# Nanobody variants against an iron-sulfur cluster assembly accessory protein

The target is an iron-sulfur cluster assembly accessory protein from Thermodesulfobacteriota.

Target sequence: MLEITVSAEVVKKFKSILSEENNEDAVFRIRETKVGGGCKSHMELRVGIDEREDPDEEQEIKVDGLPFVVSNEVIDSYGEKFSVAADENGMPAVKTPGRMPDCTRPSCSLGSA

Starting nanobody sequence: EVQLVESGGGLVQPGGSLTLSCAASGFTVSDNGIAWYRQAPGKKRELVAVITRKGSKFYMDSVKGRFTISRDNAKNSVYLQMNSLRAEDTAVYYCAKLSWVSLGGGDYPVDYWGQGTLVTVSS

Backbone model:
């Protein structure tokens, strides 16, 4: 099952970010993000602010009262275990013990979208 | 063509207020996430506030309670009301159209940036 571990430092920061105003659909999302361009691109996991979309296509878990979502596609690619902790710059960073998808598909012929 | 034009920056004393504007063209602000970022000299660009497509508003801890993001769909514009300004708020402020609002990593997945507007808070 989906498991997300969040450091106390990040929990505090994320609770501060969530305003009670107009946030009923707001979640923290872990998703793949394309880094770089063209043939040199690769995928990394990032955490950010998003809104709930399709409950049939994503899984939700609460961590210390904070709503987190991960799409079924990301779970299929990276596994069900994620950790979120601050990096040396104090920014939230995502790590996973699961496999990292290899960005060797022929995406170069398709370009970036 | 997508464009974001910031305005409203200037010199203000500590404790003062400013309203920044971000006029968008080439897309509808209510169909997208819009964020304000800022960059102080010698520092990395950092997120300040976000308004999502559905109107949810998020503020970084350093500005929560002092800054207010808002949207005017008729003018296709987003605003940042900055109150109780402090010296540490001095920065170039950028409006950004986001595919999503990343909180971490070094790079932010930003579709388009504005040119920036300078805010200086000095006594």
């Amino acid at each position: 099952m989906l498991e997300i571990t969040v450091s106390a430092e990040v929990v505090k920061k994320f609770k501060s970010i969530l305003s009670e105003e107009n946030n009923e659909d707001a979640v923290f999302r872990i998703r793949e993000t394309k880094v770089g361009g063209g043939c040199k691109s690769h995928m990394e996991l990032r955490v950010g602010i998003d809104e709930r979309e399709d409950p049939d296509e994503e899984q939700e878990i609460k961590v210390d009262g904070l709503p987190f979502v991960v799409s079924n596609e990301v779970i299929d690619s990276y596994g069900e275990k994620f950790s979120v902790a601050a990096d040396e710059n104090g920014m939230p960073a995502v790590k996973t013990p699961g496999r990292m998808p290899d960005c060797t598909r022929p995406s170069c012929s398709l370009g970036s979208a | 063509e997508v464009q974001l034009v910031e305005s409203g920056g200037g010199l203000v004393q500590p404790g003062g207020s400013l309203t920044l504007s971000c006029a968008a063209s080439g897309f509808t602000v209510s169909d997208n996430g819009i964020a304000w970022y800022r960059q102080a000299p010698g520092k990395k660009r950092e997120l300040v506030a976000v308004i999502t497509r559905k109107g949810s508003k998020f503020y970084m801890d350093s500005v929560k309670g002092r800054f207010t993001i808002s949207r005017d769909n008729a003018k296709n514009s987003v605003y940042l009301q900055m109150n109780s300004l402090r010296a540490e708020d001095t920065a170039v402020y950028y409006c950004a159209k986001l595919s999503w609002v990343s909180l971490g990593g070094g790079d932010y997945p930003v579709d388009y940036w504005g040119q920036g507007t300078l805010v200086t808070v000095s006594s």

All structures and binding outcomes described here are computed predictions, and none has been measured.

## Tyr108Asp

In the Tyr108Asp variant, the binder's predicted hold on the target is essentially unchanged. Neither side chain makes a stable contact from this CDR3 position, although binder Gly105 gains a backbone hydrogen bond to target Arg46. The starting sequence remains the working design.

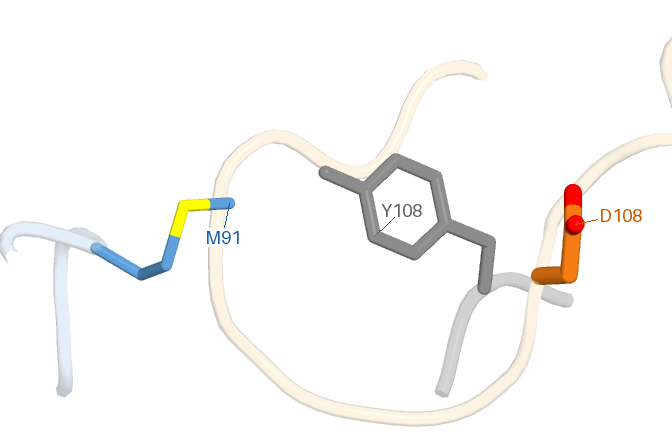
Tyr108Asp is shown with target Met91, with the old side chain in gray, the new one in orange and the target in blue. Here and below, any dashes link polar atoms that lie close in one sampled model; only those that persist from model to model count as bonds in the text.

## Thr52Gly, Phe58Tyr and Trp100Phe

With Thr52Gly, Phe58Tyr and Trp100Phe together, affinity is expected to stay about level. In CDR2, Gly52 gives up the threonine's hydrogen bond to target Glu51, while Tyr58 leaves target Asn23 and hydrogen-bonds to the backbone of target Asp50. In CDR3, Phe100 keeps the tryptophan's contacts and adds target Arg29. Binder Arg53 also gains polar contacts with target Glu51 and Glu53. Gains and losses may cancel, and the substitutions are not kept.

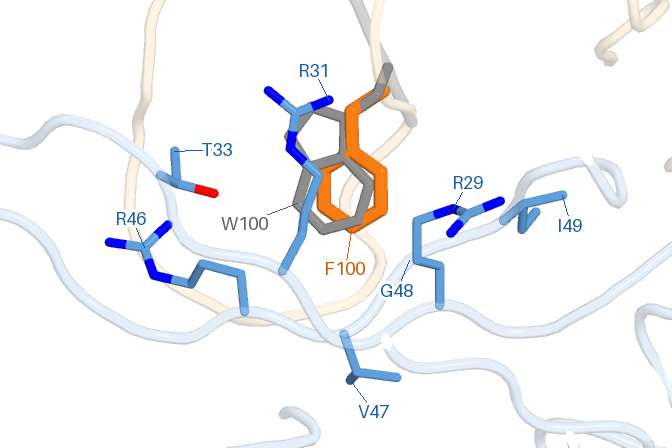
Trp100Phe is shown with target Arg29, Arg31, Arg46, Val47 and Gly48.

## Phe58Tyr

Introduced alone, Phe58Tyr gives a predicted affinity that is severely compromised. Phe58 rests in a largely nonpolar patch formed by target Ile17, Leu18, Asn23, Ala26 and Ile49, and the variant cannot be placed reliably on the target. The added hydroxyl may be hard to accommodate there unless other residues change too, as in the preceding variant. Phe58 stays.

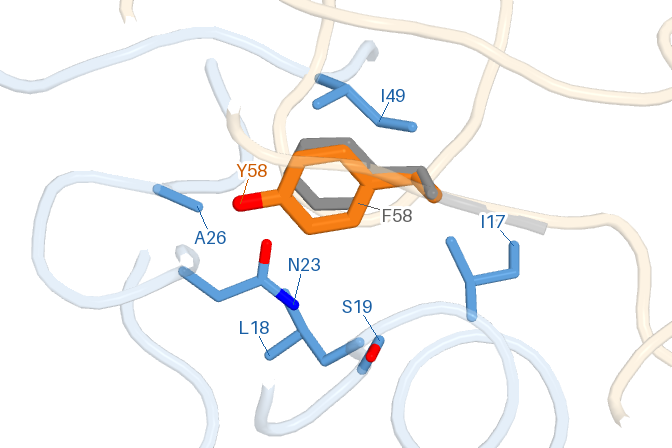
Phe58Tyr is overlaid on the earlier pose with target Ile17, Leu18, Asn23, Ala26 and Ile49.

## Phe58Met

The Phe58Met variant is predicted to bind less tightly than the working design. Its placement is too uncertain to assign contacts. Methionine is hydrophobic but flexible, and may cover the patch around target Ile17 less well than a flat ring does. The substitution is dropped.

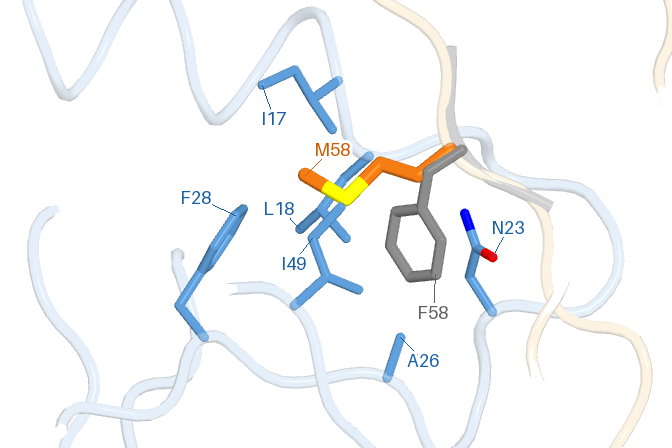
Phe58Met is overlaid on the earlier pose with target Ile17, Leu18, Phe28 and Ile49.

## Ser56Ile, Ser102Asp and Tyr108Asp

Versus the working design, the variant with Ser56Ile, Ser102Asp and Tyr108Asp is predicted to bind better. In CDR2, Ile56 trades the serine's hydrogen bond to the backbone of target Asn22 for packing against target Asn23 and Ile49. In CDR3, Asp102 forms a salt bridge with target Arg46, which the serine only grazes, and Asp108 comes lightly against target Thr33 to Gly36 and Arg46.

The binder shifts, so that Thr52 loses its hydrogen bond to target Glu51 and Phe58 leaves target Leu18 and Asn23. The new packing and charge pairing plausibly outweigh these losses, but no single substitution can be credited. All three enter the working design.

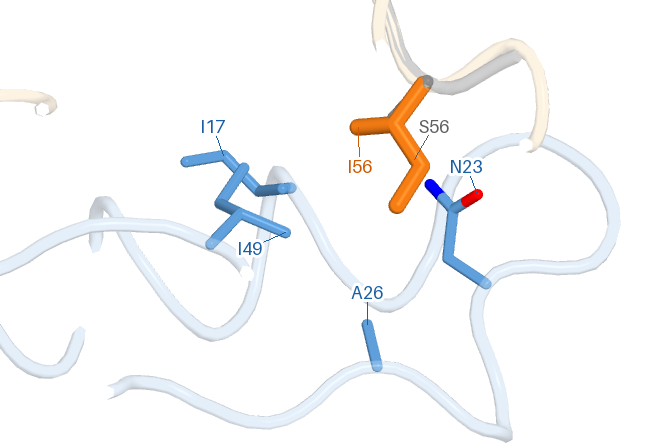
Ser56Ile is shown in the new pose with target Ile17, Asn23, Ala26 and Ile49.

## Asp108Leu

In the Asp108Leu variant, the modelled hold on the target is weaker. Leucine loses the aspartate's light contacts, and the binder moves: its Ile56 yields target Ile49 to its Phe58, while its Lys57 and Lys64 gain polar contacts with target Asn23 and Glu20, respectively. An acid probably suits the surroundings of target Lys34 and Arg46 better, and Asp108 is retained.

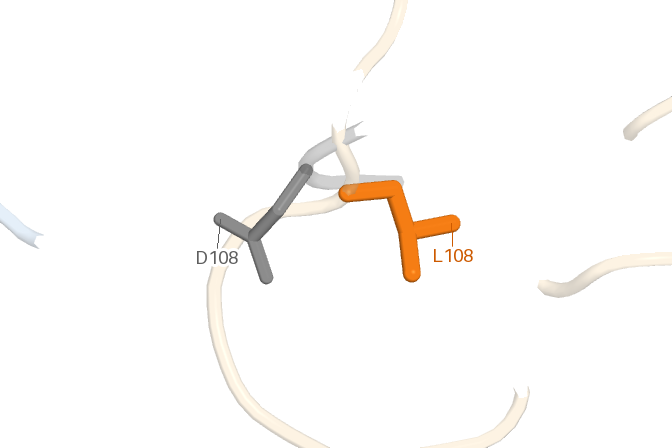
Asp108Leu is shown in the new pose, with no target residue near enough to be drawn.

## Trp100Gly, Val101Phe and Gly105Pro

With Trp100Gly, Val101Phe and Gly105Pro in CDR3, affinity is expected to fall sharply. No dependable complex emerges. In the working design, Trp100 lies across target Arg31, Arg46, Val47 and Gly48, Val101 pairs backbone to backbone with target Ile49, and Gly105 skims target Met91. Loss of the ring, crowding of the backbone pairing and stiffening of the loop could each contribute. None is kept.

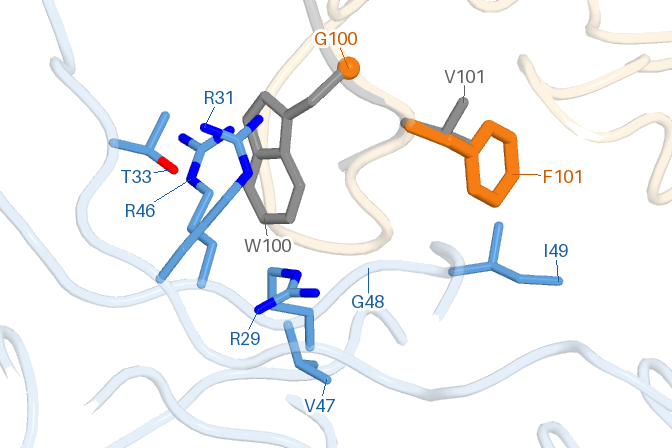
Trp100Gly and Val101Phe are shown with target Arg31 and Arg46 to Ile49.

## Lys54Asp, Ile56Phe and Leu103Val

Introduced together, Lys54Asp, Ile56Phe and Leu103Val give a much lower predicted affinity, and the binding geometry is unresolved. In CDR2, Asp54 reverses a charge that pairs with target Glu51, and Phe56 adds bulk beside target Asn23 and Ile49. In CDR3, Val103 shortens a side chain that reaches target Phe14 and Phe28. Their effects cannot be separated, and the working design stands.

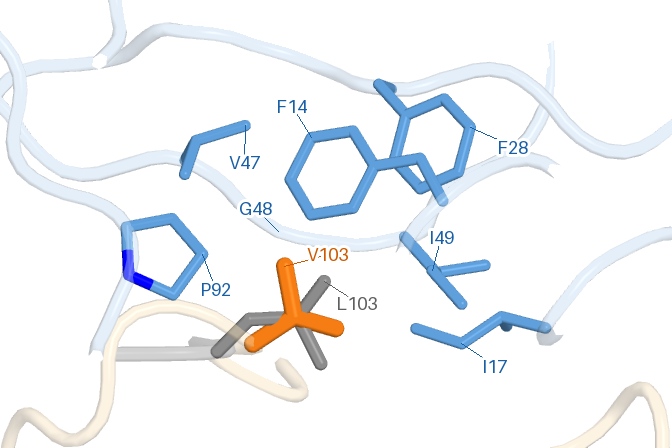
Leu103Val is shown with target Phe14, Ile17, Phe28 and Ile49.

## Ile56Arg and Val101Phe

The variant with Ile56Arg and Val101Phe is predicted to bind far less tightly than the working design. Both original residues touch target Ile49, whereas the variant has no trustworthy placement. A long charged side chain, a bulky ring or both may fit poorly around that nonpolar residue. Both are discarded.

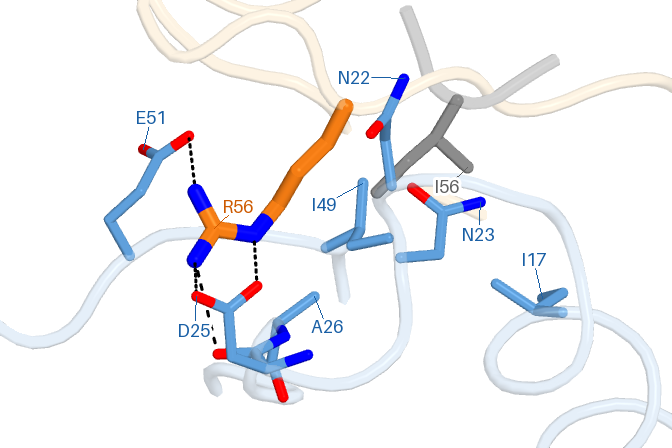
Ile56Arg is shown with target Asn23, Asp25, Ile49 and Glu51.

## Ile56Tyr

Versus the working design, Ile56Tyr is predicted to bind worse. Tyrosine keeps the contact with target Asn23 but lies against target Asp25 in place of Ile49. Exchanging a hydrophobic partner for a charged one may give less useful packing. Ile56 stays.

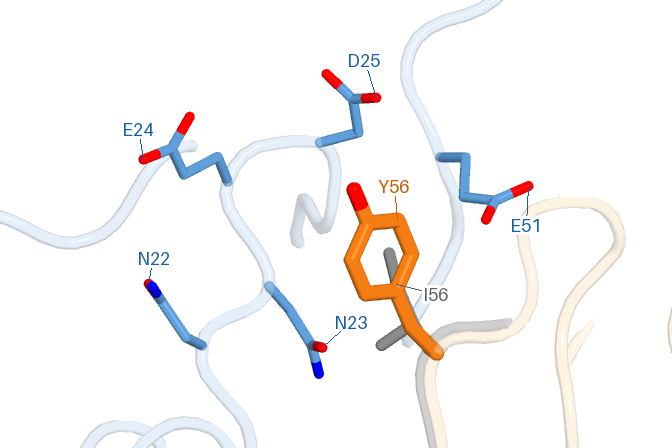
Ile56Tyr is shown in the new pose with target Asn22 to Asp25 and Glu51.

## Trp100Pro

In the Trp100Pro variant, the predicted hold is far weaker, and no reliable bound arrangement is found. Proline cannot reproduce the broad contact of the indole ring with target Arg31 and Arg46 to Gly48. It may also distort the binder's backbone just where Val101 pairs with the target strand. Trp100 is retained.

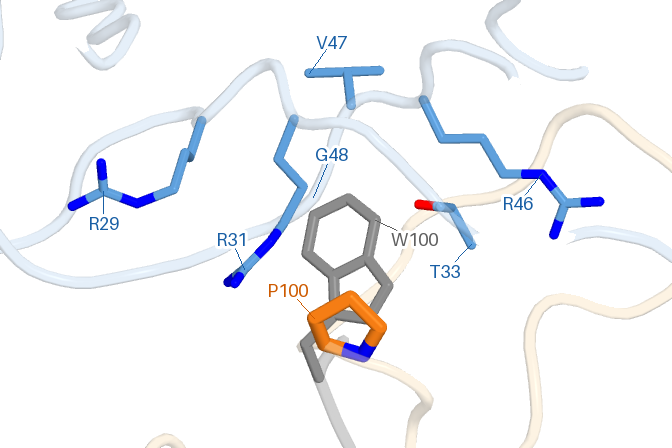
Trp100Pro is shown with target Arg29, Arg31 and Arg46 to Gly48.

## Ile56Leu and Val101Leu

With Ile56Leu and Val101Leu, affinity is expected to decrease. Leu101 preserves the valine's backbone hydrogen bond and packing with target Ile49, but Leu56 moves from target Asn23 and Ile49 to Ala26 and Glu51. A new salt bridge from binder Lys64 to target Glu20 does not compensate. The contacts point toward position 56, though the variant does not isolate it. Neither substitution is adopted.

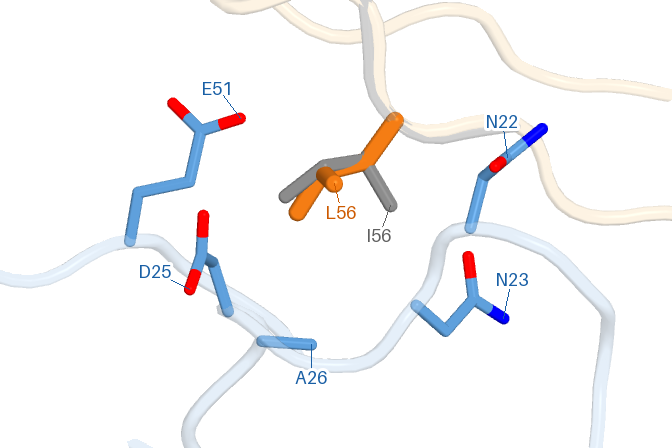
Ile56Leu is shown in the new pose with target Asn23, Ala26 and Glu51.

## Asp102His and Leu103Ile

Introduced into the binder, Asp102His and Leu103Ile give a reduced computed affinity. His102 still touches target Arg46, but a hydrogen bond replaces the salt bridge, while Ile103 keeps the leucine's partners. The binder shifts and picks up contacts with target Ala26, Ile49 and Arg46 through other residues. The lost charge pair is a plausible cause, although altered branching at position 103 may also matter. The working design is unchanged.

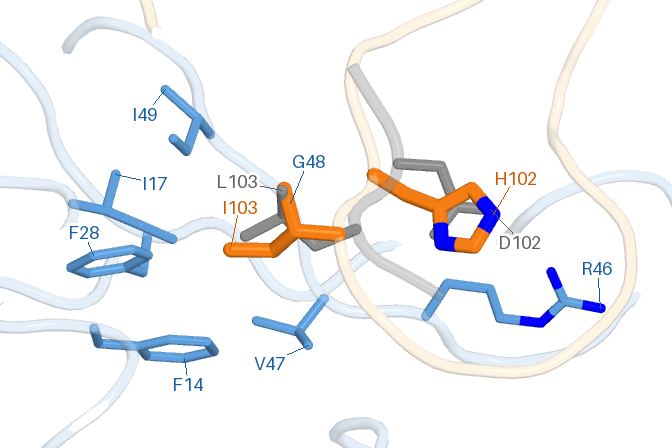
Asp102His and Leu103Ile are shown with target Phe14, Phe28 and Arg46 to Ile49.

## Leu103Tyr

The Leu103Tyr variant is predicted to bind much less tightly than the working design. Leu103 nestles among target Phe14, Phe28, Gly48 and Ile49, and its backbone hydrogen-bonds to that of target Val47. The variant's contacts cannot be established, but tyrosine is probably too large or too polar for this hydrophobic pocket. Leu103 stays.

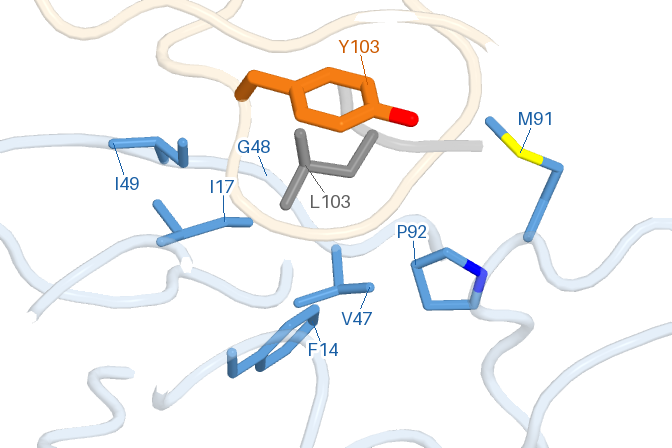
Leu103Tyr is overlaid on the earlier pose with target Phe14, Ile17, Val47 and Ile49.

## Phe58Tyr and Leu103Arg

Versus the working design, the variant with Phe58Tyr and Leu103Arg is predicted to bind far worse and lacks a well-defined position on the target. Arginine would bring a charge into the leucine's nonpolar pocket, and tyrosine adds a hydroxyl to a ring that now rests on target Ile17 and Met91. Either could be costly, and neither is kept.

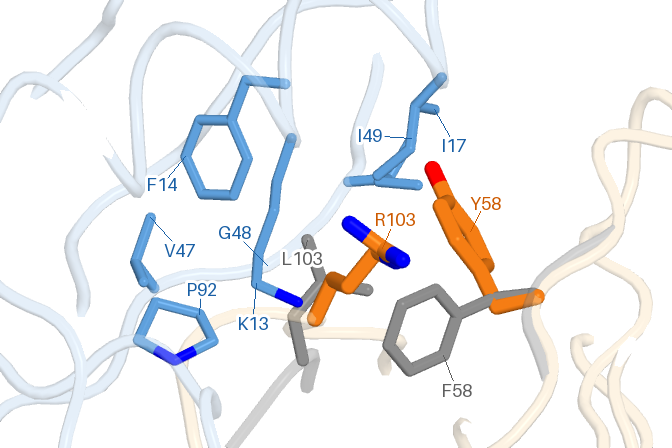
Phe58Tyr and Leu103Arg are overlaid on the earlier pose with target Phe14, Ile17, Ile49 and Pro92.

## Gly55Arg and Asp108Glu

In the variant with Gly55Arg and Asp108Glu, the predicted hold is stronger. Glu108, longer by a methylene group, turns the aspartate's glancing contacts into packing against target Thr33 and a salt bridge with target Arg46. In CDR2, Gly55 brushes target Glu21, whereas Arg55 has no lasting partner. Binder Lys64 gains a hydrogen bond to target Ser16, and binder Ile56 slips off target Ile49. Glutamate's reach is the likelier explanation, though it is not tested alone. Both substitutions are carried forward.

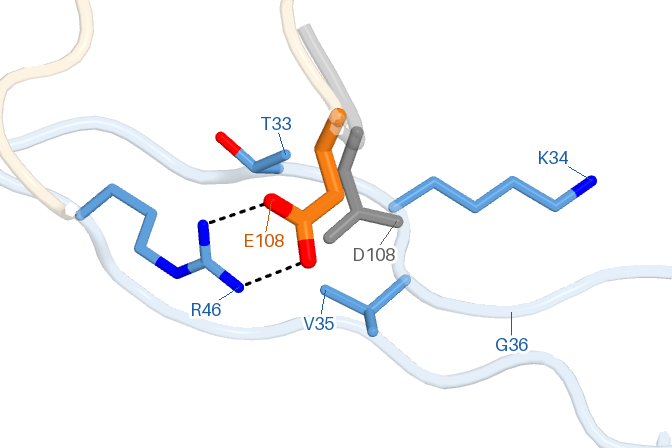
Asp108Glu is shown with target Thr33 to Gly36 and Arg46.

## Gly105Tyr

With Gly105Tyr, affinity is expected to drop. Tyrosine settles against target Met91, which glycine only skims, and binder Leu103 gains target Ile17, but the binder's framework residue Asp61 loses its salt bridge with target Lys13. That loss, or reduced flexibility in CDR3, may outweigh the added packing. Gly105 is retained.

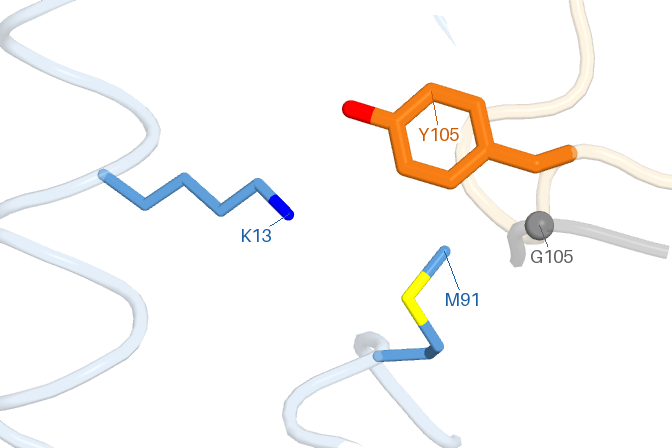
Gly105Tyr is shown with target Lys13 and Met91.

## Pro109Asp

Introduced into the binder, Pro109Asp gives a greatly improved predicted affinity. Proline makes no persistent contact from this CDR3 position, whereas aspartate forms a salt bridge with target Arg31. Binder Trp100 also gains a hydrogen bond to target Asp50, and binder Ile56 and Leu103 regain target Ile49 and Ile17, respectively. The charge pair, perhaps helped by a freer backbone, appears to seat the loop better. The substitution joins the working design.

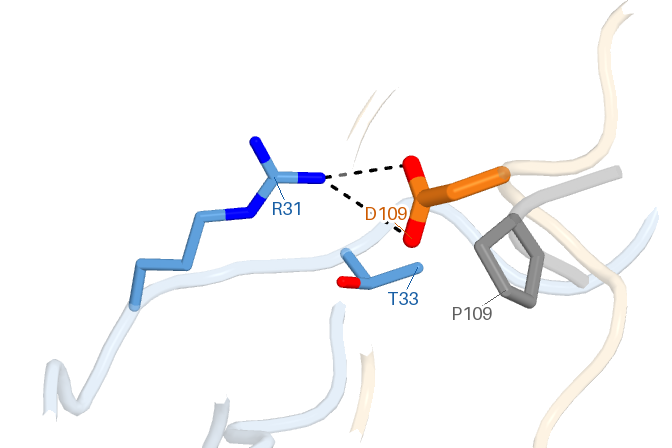
Pro109Asp is shown with target Arg31 and Thr33.

## Gly55Arg, Ser56Ile, Ser102Asp, Tyr108Glu and Pro109Asp combined

The best design overall carries these five substitutions and is predicted to bind far better than the starting nanobody.

Final sequence: EVQLVESGGGLVQPGGSLTLSCAASGFTVSDNGIAWYRQAPGKKRELVAVITRKRIKFYMDSVKGRFTISRDNAKNSVYLQMNSLRAEDTAVYYCAKLSWVDLGGGDEDVDYWGQGTLVTVSS

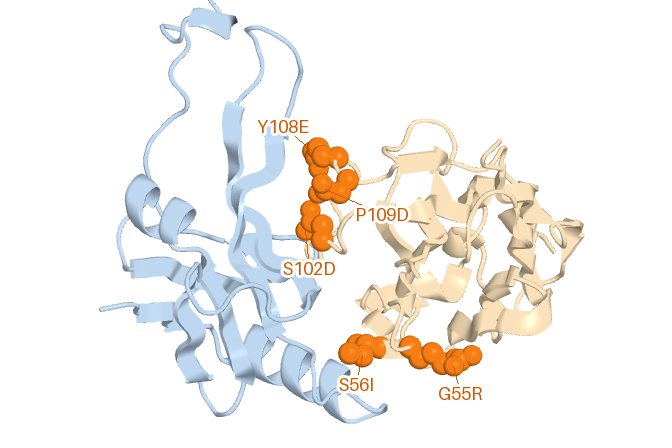
The whole final complex is shown with the target in pale blue, the binder in pale orange and the side chains that differ from the start as orange spheres.

The predictions favor a binder whose CDR3 pairs with the target strand from Arg46 to Asp50 through the backbones of Val101 and Leu103. Binder position 100 calls for an aromatic ring, tryptophan here, with phenylalanine tolerated in one combination. Position 103 calls for a leucine-sized hydrophobe among target Phe14, Ile17 and Phe28. In CDR2, the preferred residues are Ile56 against target Asn23 and Ile49, and Phe58 against target Ile17, Met91 and Pro92.

Around this core, the predictions favor complementary charges. Binder Asp102 and Glu108 pair with target Arg46, Asp109 with target Arg31, and Asp61 with target Lys13. Binder Arg53 and Lys54 meet target Glu51, with Lys54 also reaching target Asp25.

The predictions disfavor proline at binder position 100, tyrosine at 56, 103 or 105, leucine at 108, and methionine or a lone tyrosine substitution at 58. Phenylalanine at 101, arginine at 56 or 103 and aspartate at 54 also look best avoided, although each appears only alongside other substitutions.